# Antibody swaps against serine--tRNA ligase

An arginine stands out from a helix of serine--tRNA ligase, offering both a positive charge and a long hydrocarbon stem. Around it lies a mostly helical surface that mixes aliphatic and charged side chains. The binder is an antibody Fv with a heavy and a light chain. All the structures here come from a model, and every effect on binding is predicted from them rather than measured.

Target sequence: MGVVPDDVIKEKDEEIAKLIKEIGGLVAELRKVSEESQRLELINKITEKERDLRAVRQAKGRLCAVLPKVQKLW

Starting Fv: VH: QVQLVQSGAEVKKPGASVKVSCKAFGYTSTMNFAHWVRQAPGQGLEWVGWIKLNSGKTNYAQKFQGRVTMTRDTSISTAYMELSRLRSDDTAVYYCARDSDDNEGNGIWGQGTMVTVSS VL: DIQMTQSPSSVSASVGDRVTIACRASESIFILLNWYQQRPGKAPQLLIYAGFLLHSGVPSRFSGSGSGTDFTLTINSLQPEDFATYYCQQFYNTPGTFGGGTKLEIK

In silico complex, binder last:
Amino acid sequence: MGVVPDDVIKEKDEEIAKLIKEIGGLVAELRKVSEESQRLELINKITEKERDLRAVRQAKGRLCAVLPKVQKLW
Amino acid sequence: QVQLVQSGAEVKKPGASVKVSCKAFGYTSTMNFAHWVRQAPGQGLEWVGWIKLNSGKTNYAQKFQGRVTMTRDTSISTAYMELSRLRSDDTAVYYCARDSDDNEGNGIWGQGTMVTVSS
Amino acid sequence: DIQMTQSPSSVSASVGDRVTIACRASESIFILLNWYQQRPGKAPQLLIYAGFLLHSGVPSRFSGSGSGTDFTLTINSLQPEDFATYYCQQFYNTPGTFGGGTKLEIK
């Protein structure tokens, strides 16, 4: 992709990987907790991270749209 | 690298008990849960319960309350499930499963232990 | 207990096909759903955890989506080794119930 700098795409991929790891860790913590208020707090944090992940994936998709590509689901 | 090895097949009569073992190899941490899941011949998967390996705390499916006991021996990295007052519909393959150290859920499964209960 | 309903109960498909398997929970389970593959005579293997997170070593042709009550597992470009039974499991609360399974047969 000759018009989008490689380091910008790499930065988005790194953000995606970090968010996925963070969500996995929060899910693992949620599995260990039975107290309702603690569970709700973790659910809220995961929801925020999922929203962030979706946004980063969309931003990456827009950067890659300058080439002919098959539309992808998030 | 990480592996769960279960004890061998068992044939039991109704009313007996069975104790299945699940030994972990290659783990660097034991802070996760061990789950027990069974599968009757030709049927789907059924959750039996879990044991938290660091504390020994357990949680059992209601259907097994009073008949199942889960324990562990951290010195030999082994979890156990004992099922008492066996009946023919307890005939199943019993699996142990554990989270990986990377917290990816039940990513590590034992090979299964066939328990046959016949009258 | 939270009931998990899988559909279809079986599907026949050809190598290279895209296959979608559905799992519905009787009440919201957020994203706390795992997908497992079980080949004949073998233990189940984790494919997807937390609805969409790919387990380490699982090929990228597998993907998961959904939240709340409706979840899907998709296999893009089906391979011969994908002939297996697939199970969903919720771990939102105890007991961690499984779906009834979907048997994938290769034509």

Numbering is sequential along each chain and follows no antibody scheme. Each mutant is made from the incumbent, the best design so far, and compared with it.

## 1. Light L32G/Y49F

What happens when light L32 in CDR-L1 loses its side chain and light Y49 in the framework loses its hydroxyl?

The starting Fv cannot be placed reliably on the target, so neither residue has known partners. The pair brings a predicted loss, and the start remains the incumbent. The mutant's placement is also uncertain. Glycine removes hydrophobic surface and may loosen the loop, but either swap could be responsible.

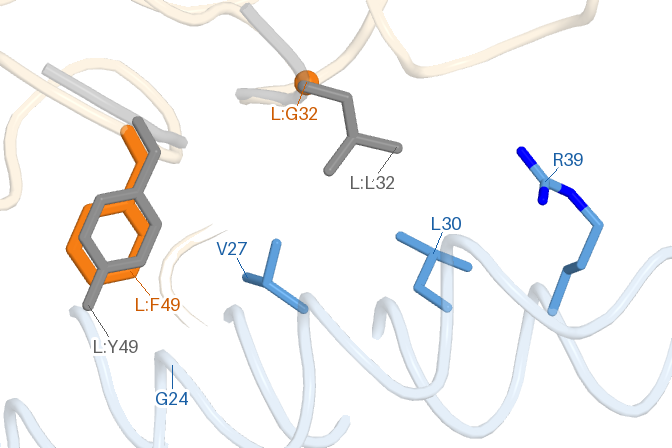
Light L32G/Y49F is shown with target G24, V27, L30 and R39, with old side chains in gray, new ones in orange and target residues in blue. In every panel, a dashed line is a polar contact in that particular model; the text follows the consensus of the predictions, so the two can differ.

## 2. Light L53M/Y92E

How does the Fv fare with a flexible methionine for light L53 in CDR-L2 and a glutamate for light Y92 in CDR-L3?

What the old residues touch is unresolved. Predicted affinity decreases, and both swaps are dropped. Trading an aromatic ring for a negative charge is the bigger chemical change, though no dependable structure ties the loss to it.

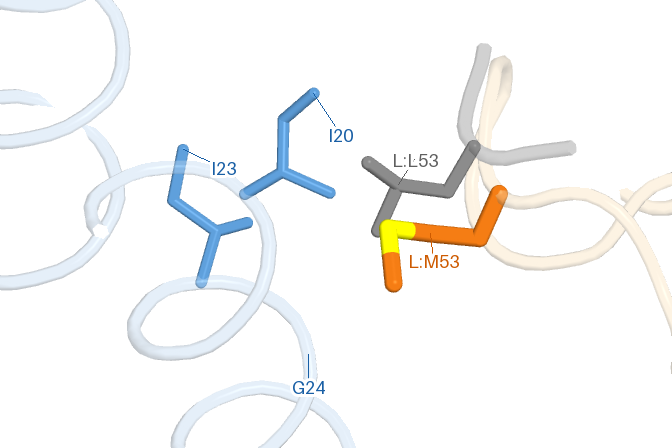
Light L53M is shown with target I20, I23 and G24.

## 3. Heavy G105E and light F91Y

Does it matter if heavy G105 in CDR-H3 becomes acidic while light F91 in CDR-L3 acquires a hydroxyl?

Neither has assignable contacts beforehand. Predicted affinity is about the same, so the incumbent stays. The binding geometry remains unsettled, and the swaps could be individually neutral or could offset each other.

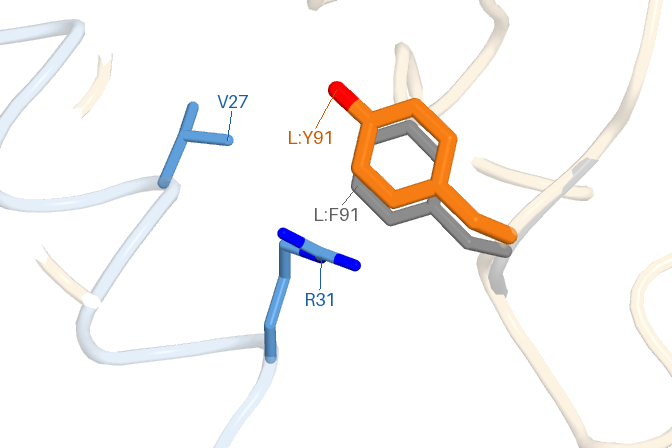
Light F91Y appears with target V27 and R31.

## 4. Light A50I/L53Y

What comes of enlarging light A50 to isoleucine and light L53 to tyrosine?

Both sit in CDR-L2, with no established target partners. This mutant is predicted to bind more weakly and is set aside. The added bulk might crowd the loop, but the modelled complex is too uncertain to confirm that.

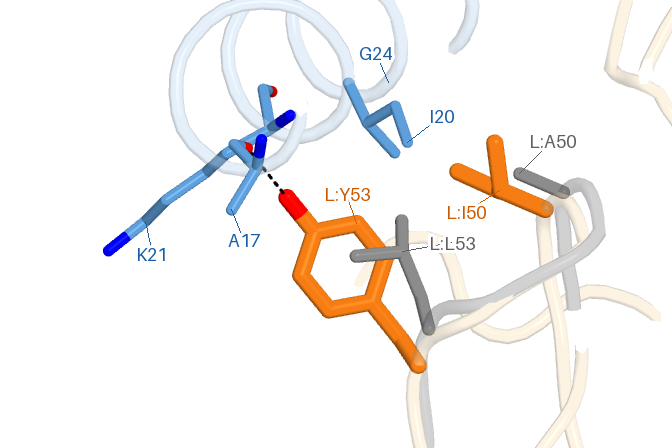
Light A50I/L53Y is shown with target A17, I20, K21 and G24, with the old binder laid onto the new pose.

## 5. Light L53W

What does tryptophan do at light position 53 on its own?

The leucine it replaces has no reliable position against the target. The result is a predicted loss, so leucine stays. Here the effect belongs to a single swap, suggesting that a large indole suits this spot less well, although there are no trustworthy contacts to show why.

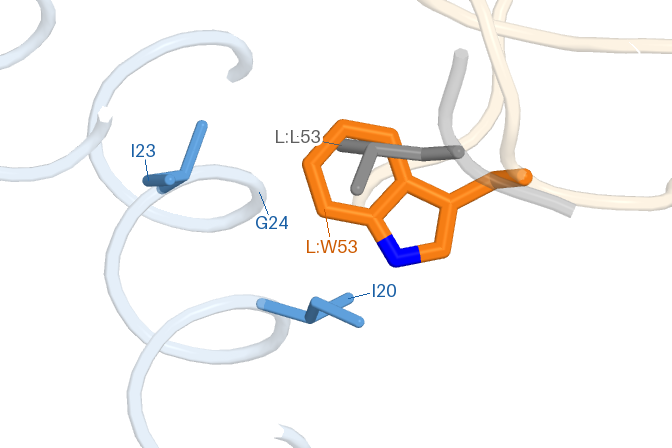
Light L53W is drawn with target I20, I23 and G24.

## 6. Heavy D99S and light F30W

What if heavy D99 in CDR-H3 becomes serine and light F30 in CDR-L1 becomes tryptophan?

The partners of both old residues are unknown. By the model, this mutant is less likely to bind, and it is not kept. Its orientation is unresolved too, so the cost could lie in the missing charge, the larger ring or both.

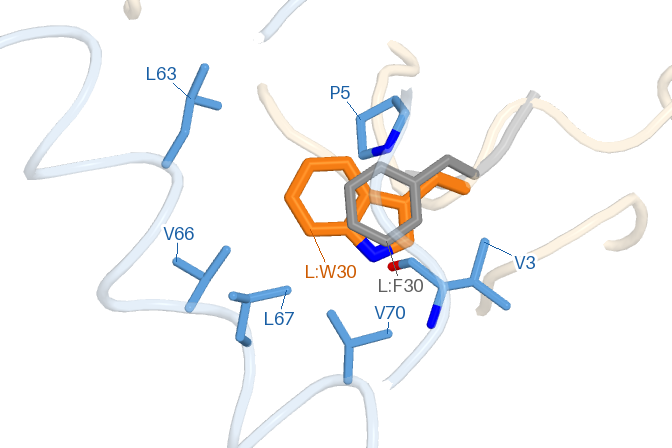
Light F30W appears with target V3, P5, L63, V66, L67 and V70, with the old binder superimposed on the new pose.

## 7. Heavy D99F and light L53M

How does phenylalanine at heavy position 99 combine with methionine at light position 53?

Neither the aspartate nor the leucine has defined contacts in the incumbent. Predicted affinity decreases, and the incumbent holds. A hydrophobic ring cannot pair with a positive charge as a carboxylate does, which may matter, but no firm structure separates the swaps' effects.

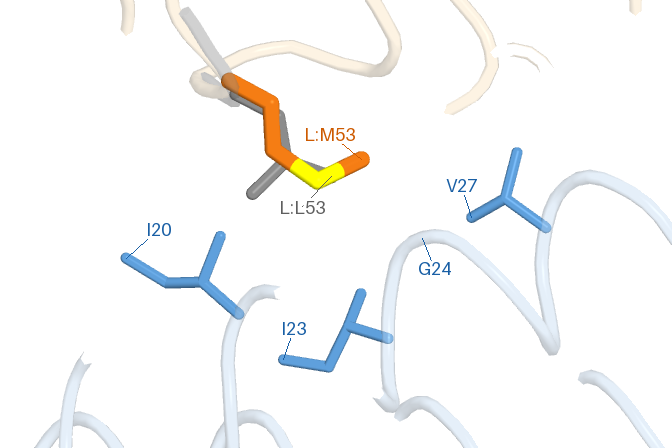
Light L53M is shown with target I20, I23, G24 and V27.

## 8. Heavy N32E and light F30W

What follows when heavy N32 in CDR-H1 turns to glutamate alongside tryptophan at light position 30?

Again the original contacts cannot be read. The mutant is predicted to bind more weakly and is discarded, still without a settled pose. Both mutants carrying light F30W lose ground, which casts suspicion on the tryptophan without isolating it.

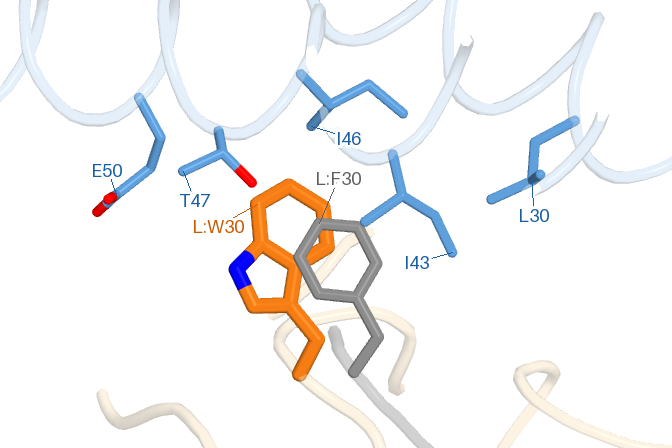
Light F30W is drawn with target L30, I43, I46, T47 and E50.

## 9. Heavy F33Q and light Y49S

What is the effect of replacing two aromatics, heavy F33 in CDR-H1 and light Y49 in the framework, with glutamine and serine?

Neither ring can be located on the target with confidence. Predicted affinity is essentially unchanged, and the start remains the incumbent. With both complexes so uncertain, the tie says little about what these rings could contribute to a well-formed interface.

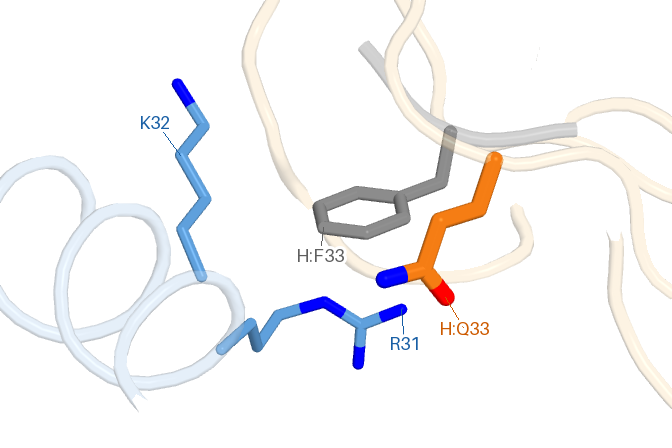
Heavy F33Q appears with target R31 and K32.

## 10. Light F52Y

Does adding a hydroxyl to light F52 in CDR-L2 change anything?

The phenylalanine has no dependable contacts in the starting design. The swap gives a large predicted gain, and this mutant becomes the incumbent. The Fv now adopts a credible pose, in which light Y52 rests against target E50 and hydrogen-bonds to it. A tyrosine hydroxyl is a natural donor for a carboxylate, so this bond plausibly helps settle this particular design.

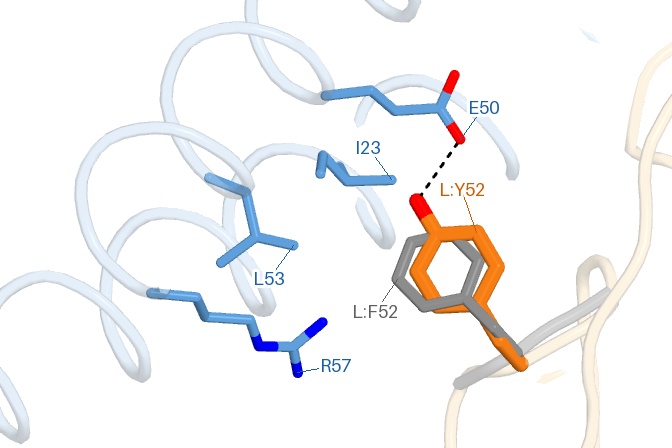
Light F52Y is shown with target I23, E50, L53 and R57.

## 11. Heavy D99P

What does proline do in place of heavy D99?

In the incumbent, this aspartate forms a salt bridge with target R31. Predicted affinity decreases sharply, so the aspartate is retained. The mutant no longer docks convincingly. Losing the charge pair is a likely cause, consistent with the losses in the mutants that carry serine or phenylalanine here. Proline may also distort CDR-H3.

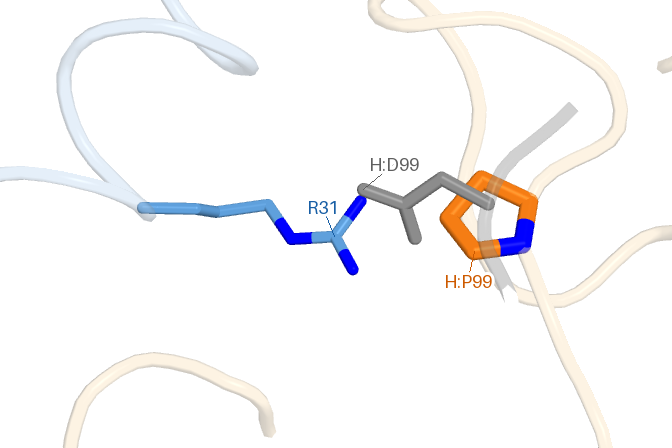
Heavy D99P is drawn with target R31.

## 12. Light F30H/G96W

How do histidine at light position 30 and tryptophan at light position 96 fare together?

Light F30 lies against target I43 and I46, while light G96 in CDR-L3 has no consistent contact with the target. The mutant is predicted to bind more tightly and takes over as the incumbent, keeping light Y52.

Light H30 stays against target I43 and hydrogen-bonds to target T47, so a polar ring seems to suit this mixed patch. Light W96 only grazes target R31 and R39. The pose also shifts: heavy F33 now meets target R31 and S34, heavy W50 reaches target S34, and light F91 leaves target R31. The gain may come from the hydrogen bond or the reseating, and neither swap can be credited alone.

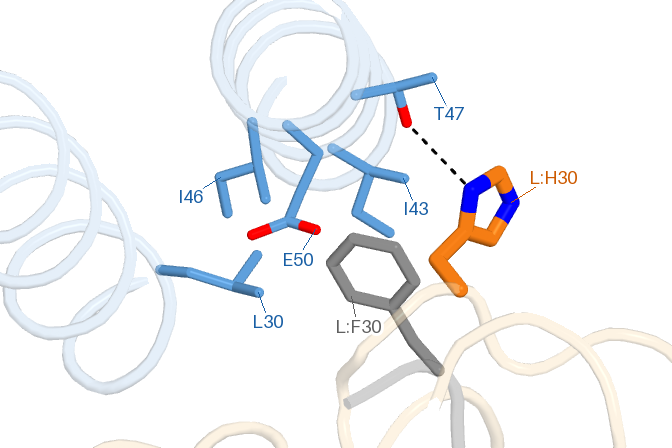
Light F30H appears with target L30, I43, I46, T47 and E50.

## 13. Light L53H

What changes when light L53 becomes histidine?

The leucine leans on target I20. Predicted affinity holds about level, and the swap is not carried forward. The histidine touches target I20, I23 and G24 and hydrogen-bonds to the backbone of I20 and G24. Meanwhile light Y52 trades target L53 for target I20, and light F91 regains target R31. The cost of taking a polar ring out of water may cancel the benefit of the added contacts.

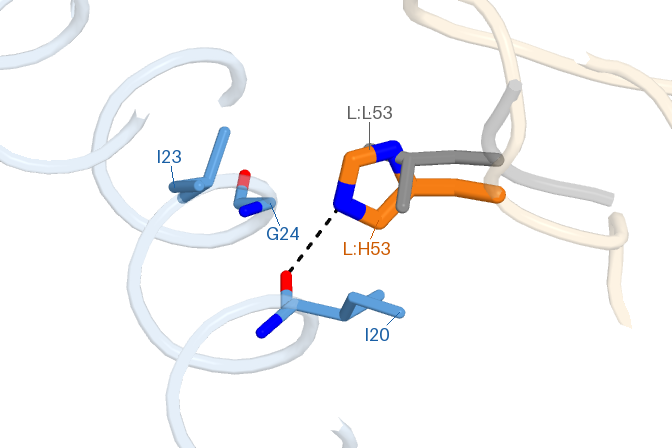
Light L53H is shown with target I20, I23 and G24.

## 14. Heavy G105T and light I31V

What results from growing heavy G105 into threonine while trimming light I31 in CDR-L1 to valine?

The glycine only brushes target R31, and the isoleucine nestles against target I46 and E50. By the model, this mutant is far less likely to bind, so the incumbent stands. No reliable pose survives. Valine may fall short of the target helix, or threonine may strain CDR-H3. The earlier tie involving heavy G105E cannot decide the matter, since it arose in an Fv that was already poorly placed.

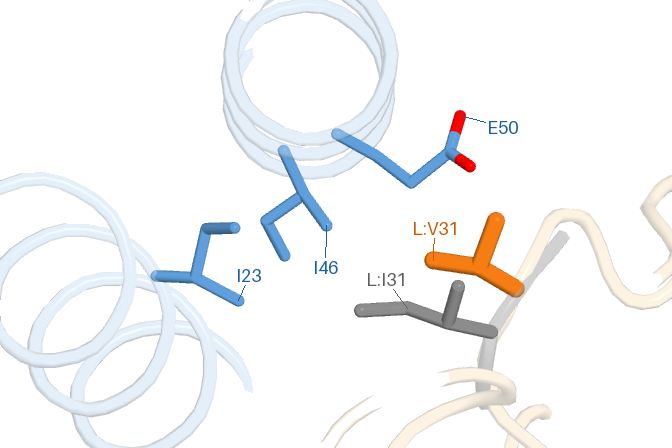
Light I31V is drawn with target I23, I46 and E50.

## 15. Light Y52F/F91Y

What if light position 52 gives up its hydroxyl and light position 91 receives one?

In the incumbent, light Y52 sits against target E50 and L53. Light F91 touches target V27 and makes a backbone hydrogen bond with target R39. Predicted affinity increases, and both swaps are kept.

Light F52 now contacts target I23 and L53, while light Y91 keeps the backbone bond and loses target V27. The incumbent's tyrosine no longer shows its hydrogen bond to target E50, so in the shifted pose a plain ring may better suit these aliphatic neighbours. The contacts reveal no advantage for light Y91, and the two effects cannot be separated.

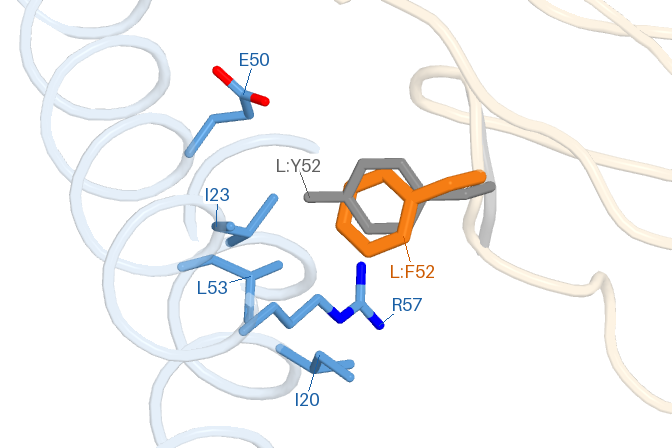
Light Y52F appears with target I20, I23, E50, L53 and R57.

## Which design comes out best?

Mutant 15 is the best overall, with a confidently modelled interface and a large predicted gain over the start. It carries light F30H/F91Y/G96W. Light position 52 is back to phenylalanine, and the heavy chain is unchanged.

Final Fv: VH: QVQLVQSGAEVKKPGASVKVSCKAFGYTSTMNFAHWVRQAPGQGLEWVGWIKLNSGKTNYAQKFQGRVTMTRDTSISTAYMELSRLRSDDTAVYYCARDSDDNEGNGIWGQGTMVTVSS VL: DIQMTQSPSSVSASVGDRVTIACRASESIHILLNWYQQRPGKAPQLLIYAGFLLHSGVPSRFSGSGSGTDFTLTINSLQPEDFATYYCQQYYNTPWTFGGGTKLEIK

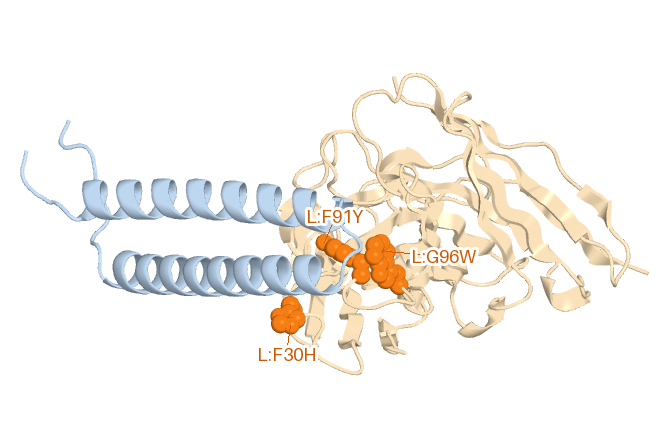
The whole final complex shows the target in pale blue and the binder in pale orange, with side chains that differ from the start as orange spheres.

## What does this target want from a binder?

The predictions favor an aspartate at heavy position 99 to pair with target R31, with aromatic rings nearby. Heavy F33 covers target R31 through S34, and heavy W50 meets target S34. Heavy N103 adds contact with target A28 and K32.

Along the helices, the favored side chains are mostly hydrophobic. Light I31 lies on target I46 and E50, light L32 on target L30 and I43, and light Y49 and A50 on target V27. Light position 52 holds a ring near target I23 and L53, and the value of a hydroxyl there appears to depend on the rest of the design. Polar links complete the modelled interface: light H30 bonds to target T47, framework light S67 to target R54, and light Y91 and Y92 make backbone hydrogen bonds with target R39.

The predictions most clearly disfavor proline at heavy position 99 and, in the starting design, tryptophan at light position 53. Paired swaps also suggest caution about otherwise removing the charge of heavy D99, shrinking light I31 or L32, enlarging light A50, and introducing light F30W, light Y92E or heavy G105T.